# A nanobody against a helical face of a DUF1993 protein

A glutamate on one helix of the target, a DUF1993 domain-containing protein from Cellvibrionaceae, sits among the side chains and backbone of the starting nanobody's CDR2 loop. All structures and binding outcomes here are predictions, untested by experiment.

Target: MLASAPNIFIYYLDRLAFILQKIDVMAGDETLQARLTDDMLPLINHVRACANFSLRGCCPLIGQPAVSFENEINSFDGLQQQIEQTIAYLNSLVITEANLPKSVQDKAGFATVTLGPYEYLFQYIFPNFYFHLNMVYAIARQQGVPLSKQDYDAYHKYPTGFSFER

Starting nanobody: EVQLVESGGGLVQPGGSLRLSCAASGFTFRKYYMSWVRQAPGKGLEWVSYISRFGAITNYADSVKGRFTISRDNSKNTLYLQMNSLRAEDTASYYCARALTIFAPLDVWGQGTLVTVSS

Predicted starting complex, target first:
């Protein structure tokens, strides 16, 4: 179960990369600074947080401190570079049940959490990874990018021009 | 006018080396993953290797690992395949192709370049 975590993160980081390409083509650079509301993070920070949560999830499960491939290139190219470096690193990881730590510690905002490996990954890390992925989707939709669940997960299919509007 | 053009194929002896190039035009090259795919005479398509947009991810078929190296130069819009320690079984037409992401389909292909490995 936990051994599959890197592949799950890789799948959705690849979907994030796909979504970013669509945003780049259809809306352009100014979308990176768009926010759902004034007091929340801009789209660019949600992308970087999404990539970072995948590493914060996997690295402690093999007894290593979390790494980050965040860079100073605040553009679509910089985000794609971070994502592909993150994917490359996740591809190199092997998580085994026999070697899981008894507990994992992480800083959640101003709190310190100490959780068993299953609770850490499934109740803390995955929800925050998907939160940031969903924020990228939601902000892009609000900015007029015509995303659907097909773009998000590649499992859903919709005919051209489909809408839930009544 | 999206176009991929391979070059560098030819006749080479077993144990020799060859470098293939693929020139891209009509699209923003750095925004695509690139792959090499080959087809031996009378056989089906065999994926050989892919490389990510900025080269951080490379992957190879088991049959070529350690002998072939994929690379790209985004400033020249060119994909490369360095082939070392060539064997008769490497005889094939070699195609370059692009995809948006790791799991996206290959949507544009070149015409291929023939590599023949023979004594």
């Amino acid at each position: 179960m936990l051994a599959s975590a890197p592949n799950i993160f890789i799948y959705y980081l690849d979907r994030l990369a796909f979504i970013l390409q669509k945003i780049d083509v259809m809306a352009g650079d100014e979308t990176l600074q768009a926010r759902l509301t004034d007091d929340m993070l801009p789209l660019i920070n949600h992308v970087r947080a999404c990539a970072n949560f995948s590493l914060r999830g996997c690295c402690p499960l093999i007894g290593q401190p979390a790494v980050s491939f965040e860079n100073e290139i605040n553009s679509f190219d910089g985000l794609q570079q971070q994502i592909e470096q993150t994917i490359a690193y996740l591809n190199s990881l092997v998580i085994t049940e026999a070697n899981l730590p008894k507990s994992v510690q992480d800083k959640a905002g101003f709190a310190t959490v100490t959780l068993g490996p299953y609770e850490y990954l499934f109740q803390y890390i995955f929800p925050n990874f998907y939160f940031h992925l969903n924020m990228v989707y939601a902000i892009a939709r609000q900015q007029g990018v015509p995303l659907s669940k097909q773009d998000y997960d590649a499992y859903h299919k919709y005919p051209t021009g489909f809408s839930f509007e009544r | 006018e999206v176009q991929l053009v391979e070059s560098g194929g030819g006749l080479v002896q077993p144990g020799g080396s060859l470098r293939l190039s693929c020139a891209a035009s009509g699209f923003t090259f750095r925004k695509y993953y690139m792959s090499w795919v080959r087809q031996a005479p009378g056989k089906g398509l065999e994926w050989v290797s892919y490389i990510s947009r900025f080269g951080a991810i490379t992957n190879y078929a088991d049959s070529v690992k350690g002998r072939f190296t994929i690379s790209r130069d985004n400033s020249k819009n060119t994909l490369y395949l360095q082939m070392n320690s060539l064997r008769a079984e490497d005889t094939a037409s070699y195609y370059c192709a692009r995809a948006l992401t790791i799991f996206a389909p290959l949507d544009v292909w070149g015409q291929g370049t023939l590599v023949t490995v023979s004594s």

Numbering is sequential along each chain, not by an antibody scheme. That glutamate is the target's Glu84. The binder's CDR3 lies against target Asp14 and Phe18, and CDR1 forms salt bridges with target Asp24 and Asp77. Each variant is built on and compared with the baseline, the best design so far.

## CDR2 and CDR3 around the target's acids

Carrying Arg53→Phe/Phe103→Asn, the binder is predicted to attach less firmly. In CDR2, Phe53 rests against target Gln80 but cannot make arginine's hydrogen bond to it. In CDR3, Asn103 gives up the packing on target Tyr11 and the backbone hydrogen bond to Asp14. Either loss could be responsible.

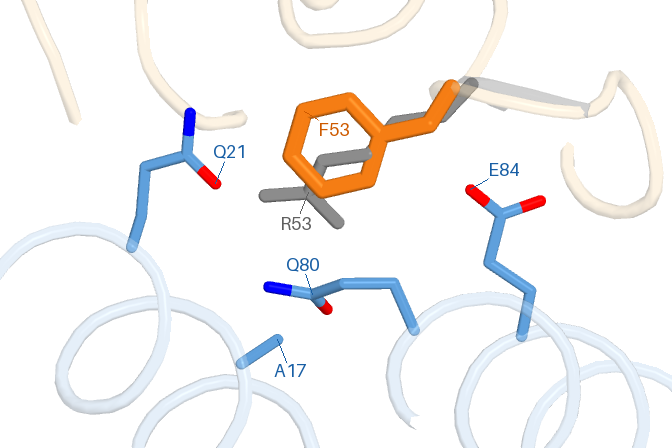
Arg53→Phe near target Gln21, Gln80 and Glu84, with the old side chain gray, the new one orange and target residues blue. The close-ups each come from a single predicted structure, whose polar contacts are dashed; the text goes by what most predictions agree on, which may be fewer bonds.

With Phe54→Leu/Ala56→Arg, the complex is expected to form far less readily, and no reliable binding position emerges. Baseline Phe54 spreads over target Asp77, Gln80, Gln81 and Glu84. Leucine may cover that surface poorly, or arginine may not fit beside Glu84 despite its complementary charge.

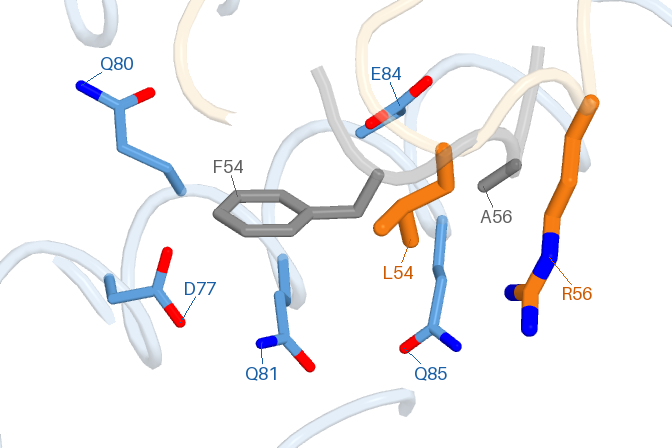
Phe54→Leu/Ala56→Arg near target Gln80, Gln81, Glu84 and Gln85.

Ser52→Lys/Phe103→Val is a large setback for predicted binding, again leaving the binder's placement uncertain. Ser52 hydrogen-bonds to target Glu84 at close range, where lysine may be too long, while valine removes the ring that lies on target Tyr11.

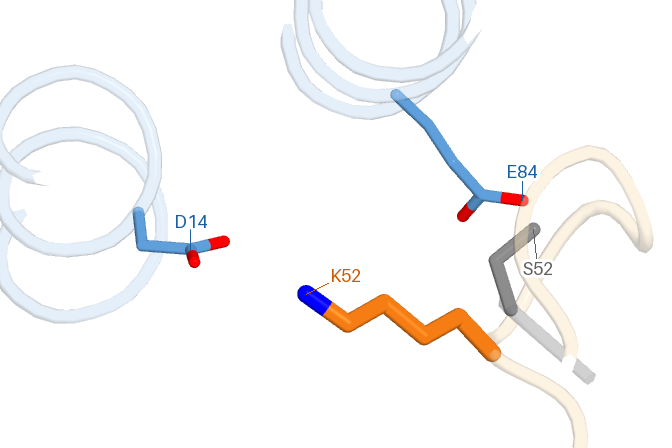
Ser52→Lys near target Asp14 and Glu84.

Grafting Thr101→Ile/Ile102→Met onto the baseline improves its modelled grip. Ile101 trades threonine's hydrogen bond to target Asp14 for packing that extends to Ala17. Met102 keeps the backbone bond to Asp14 and the contact with target Ile87. Added nonpolar contact may help, though neither swap is isolated. This becomes the baseline.

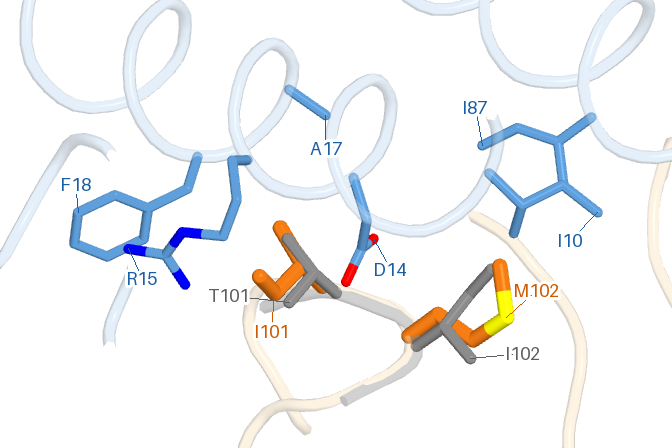
Thr101→Ile/Ile102→Met near target Asp14, Ala17, Phe18 and Ile87.

Phe54→Lys/Met102→Tyr sharply weakens predicted affinity, and the model finds no convincing complex. Lysine could complement the target's nearby acids but lacks phenylalanine's flat face. Tyrosine may also crowd the place where Met102 bonds to target Asp14.

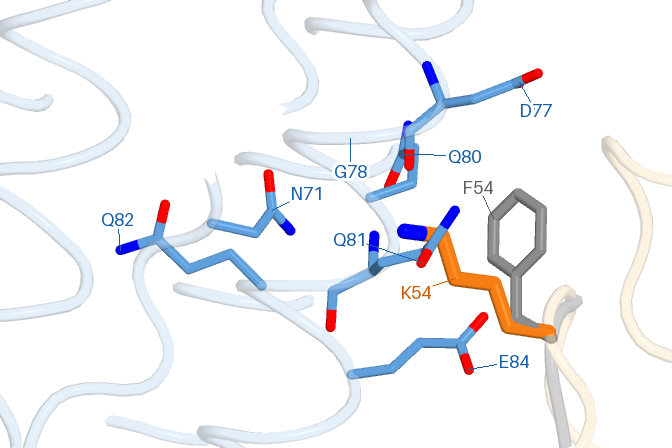
Phe54→Lys, laid onto the earlier design's pose, near target Asp77, Gln80, Gln81 and Glu84.

## CDR1 and the CDR2 turn

For Tyr33→Trp/Ala56→Leu, the computed verdict is stronger binding, and both swaps carry forward. Leu56 keeps alanine's backbone hydrogen bond to target Glu84 and its packing on Glu84 and Gln85, plausibly covering more of their carbon stems. In CDR1, Tyr33 only grazes the target and Trp33 has no lasting contact, so any contribution there is unexplained.

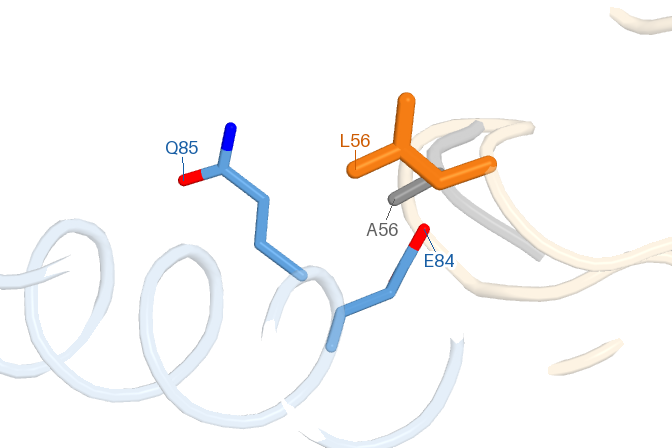
Ala56→Leu beside target Glu84 and Gln85.

Carrying Ser52→Leu/Phe54→Tyr, the binder is expected to attach far less firmly, with no dependable placement. Leucine removes the hydroxyl that bonds to target Glu84 and adds bulk. Tyrosine preserves the ring, but its added hydroxyl may be unwelcome against target Gln80 and Gln81.

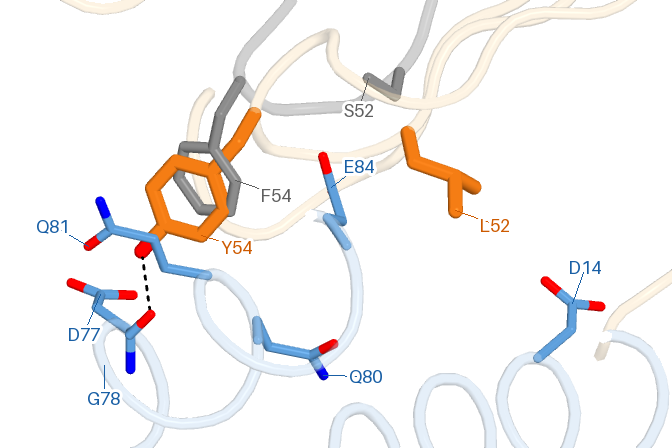
Ser52→Leu/Phe54→Tyr near target Gln80, Gln81 and Glu84.

After Ser52→Asp/Phe54→Asn/Ile57→Arg, the modelled complex forms far less readily and has no settled geometry. Aspartate probably repels target Glu84, asparagine offers less packing surface, and arginine puts a charge where Ile57 meets target Ile87 and Ala88.

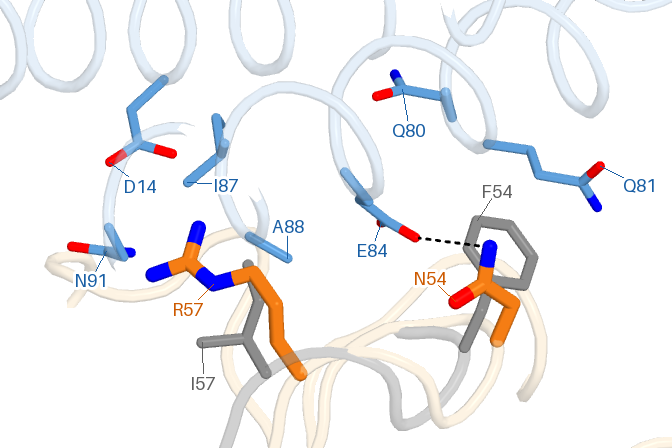
Phe54→Asn/Ile57→Arg near target Gln81, Glu84, Ile87 and Ala88.

Ser52→Tyr/Arg53→Gln/Phe54→Glu is a large setback for computed binding, with no trustworthy arrangement. A bulky ring replaces the serine that bonds to target Glu84, and the loop loses a positive charge while gaining a negative one, which likely suits this acidic surface badly.

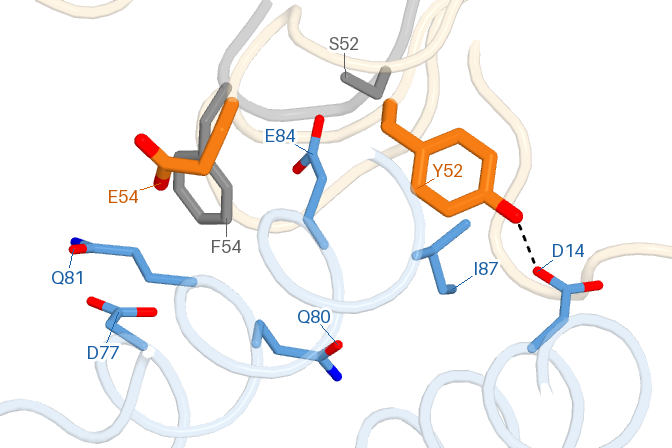
Ser52→Tyr/Phe54→Glu near target Asp77, Gln80 and Glu84.

## Across the three loops

Grafting Arg30→Thr/Met102→Phe onto the baseline greatly loosens its predicted grip. In CDR1, Thr30 loses the salt bridge to target Asp77. Phe102 only brushes target Asp14, without the backbone bond, and neighbouring Phe103 leaves target Ile10. A rigid ring at 102 may displace the loop, but the lost bridge could matter as much.

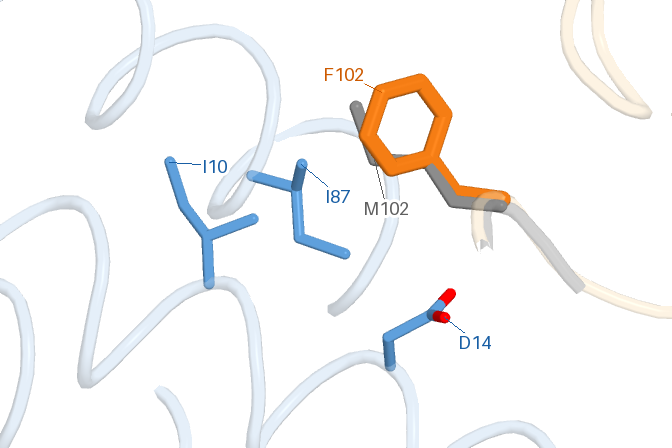
Met102→Phe near target Ile10, Asp14 and Ile87.

Leu56→Asn/Phe103→Leu weakens expected affinity by a wide margin. Asn56 adds a hydrogen bond to target Glu84 but drops the packing on Gln85. Leu103 retains target Tyr11 and the backbone bond to Asp14, yet stops packing on Ile10 and Asp14. The new bond seemingly cannot repay the lost surface.

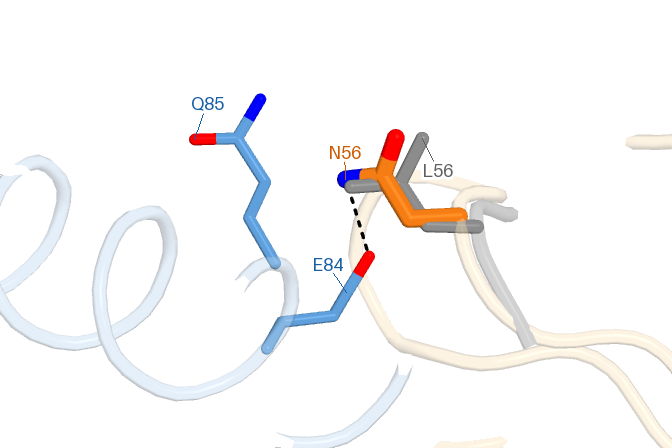
Leu56→Asn beside target Glu84 and Gln85.

For Arg53→Lys/Leu100→Trp/Ile101→Thr, the prediction is improved binding, making this the baseline. Lys53 hydrogen-bonds to target Gln21 as well as Gln80. Trp100 extends leucine's packing on target Phe18 and Gln21 to Lys22, and binder Ala104 now meets Phe18. Thr101 regains its bond to target Asp14 while still touching Ala17. The gain may be shared, and its compatibility with threonine suggests that isoleucine is not essential at 101.

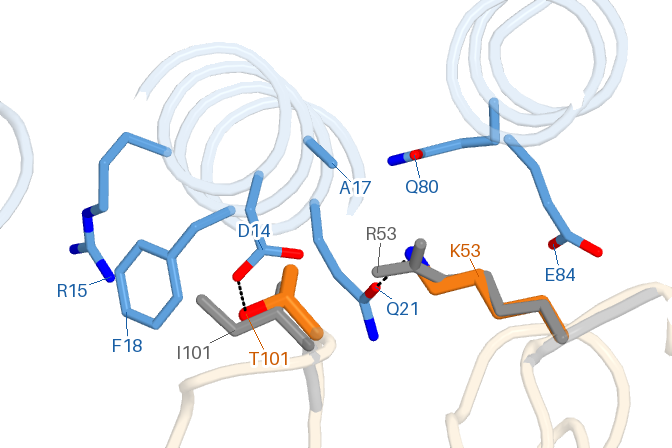
Arg53→Lys/Ile101→Thr near target Asp14, Ala17, Gln21 and Gln80.

Carrying Phe54→Val/Thr101→Asn, the binder is computed to attach far less firmly, and its position becomes uncertain. Valine is probably too short to span target Gln80, Gln81 and Glu84. Asparagine lacks threonine's methyl group and may sit poorly against target Ala17 and Phe18.

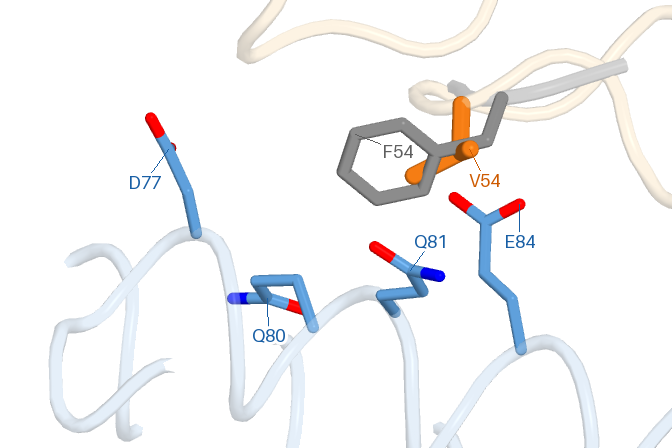
Phe54→Val near target Gln80, Gln81 and Glu84.

With Lys31→Pro/Tyr32→Phe/Gly55→Arg, the complex is predicted to form less readily. Pro31 loses the salt bridge to target Asp24 and the backbone bond to Gln21, the likeliest cause. Position 32 skims target Gln21 with either ring, and Arg55 merely keeps glycine's backbone bond to Glu84.

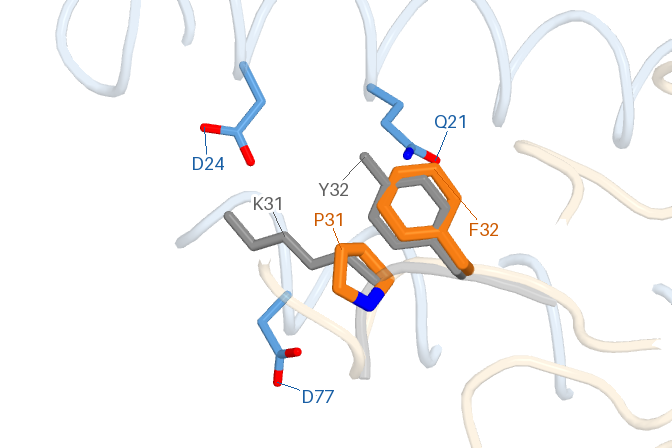
Lys31→Pro/Tyr32→Phe near target Gln21 and Asp24.

## CDR2 along the Glu84 helix

Leu56→Tyr/Ile57→Trp is a setback for modelled binding. Tyr56 additionally reaches target Gln81, but Trp57 trades target Glu84 and Ile87 for Asn91, keeping Ala88. Binder Lys53 loses its hydrogen bond to Gln80 and Gly55 its backbone bond to Glu84, suggesting that the larger rings shift the loop.

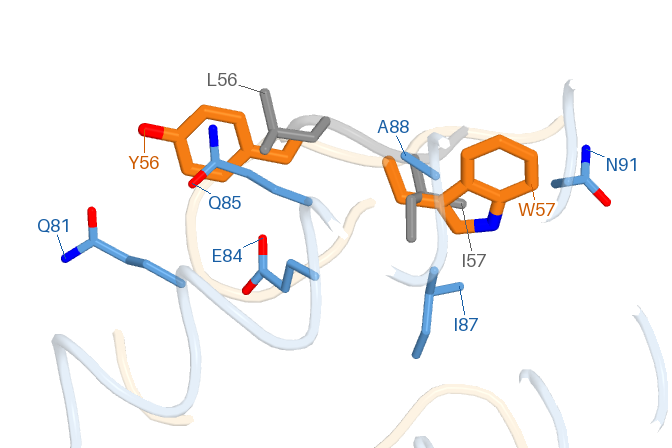
Leu56→Tyr/Ile57→Trp near target Glu84, Gln85, Ala88 and Asn91.

Grafting Phe54→His/Leu56→Thr onto the baseline loosens its expected grip. His54 stays on target Gln81 and Glu84 but leaves Gln80. Thr56, like asparagine earlier, gains a hydrogen bond to Glu84 and loses Gln85. Reduced packing again seems to outweigh the added bond.

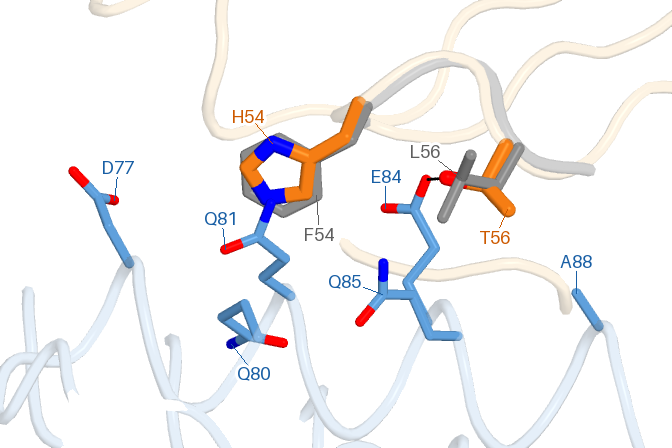
Phe54→His/Leu56→Thr near target Gln80, Gln81, Glu84 and Gln85.

## The whole interface

The best design carries Tyr33→Trp/Arg53→Lys/Ala56→Leu/Leu100→Trp/Ile102→Met, with Thr101 restored. It is predicted to bind far better than the start, through a confidently modelled interface.

Final nanobody: EVQLVESGGGLVQPGGSLRLSCAASGFTFRKYWMSWVRQAPGKGLEWVSYISKFGLITNYADSVKGRFTISRDNSKNTLYLQMNSLRAEDTASYYCARAWTMFAPLDVWGQGTLVTVSS

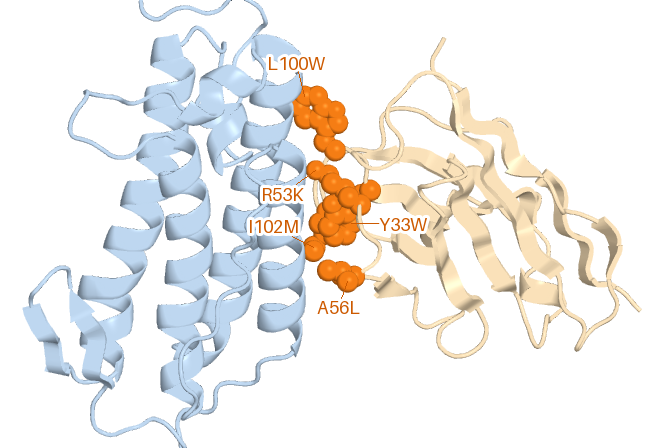
The final complex, target pale blue and binder pale orange, with side chains that differ from the start as orange spheres.

Every variant combines swaps, so preferences at single positions are inferences. Around target Glu84, the predictions favor a CDR2 that hydrogen-bonds through its backbone and a small Ser52, with Phe54, Leu56 and Ile57 packing along the helix. Lys53 suits the gap between target Gln21 and Gln80.

Around target Asp14, they favor backbone bonds from binder positions 102 and 103, with flexible Met102 and aromatic Phe103, the latter on target Tyr11. Broad Trp100 and either threonine or isoleucine at 101 cover target Phe18. Positive side chains at binder positions 30 and 31 pair with target Asp77 and Asp24.

The predictions argue against replacing binder Ser52, Phe54 or Phe103, putting rings at 57 or 102, placing acids in CDR2, removing the CDR1 salt bridges, or trading the packing at 56 for another hydrogen bond.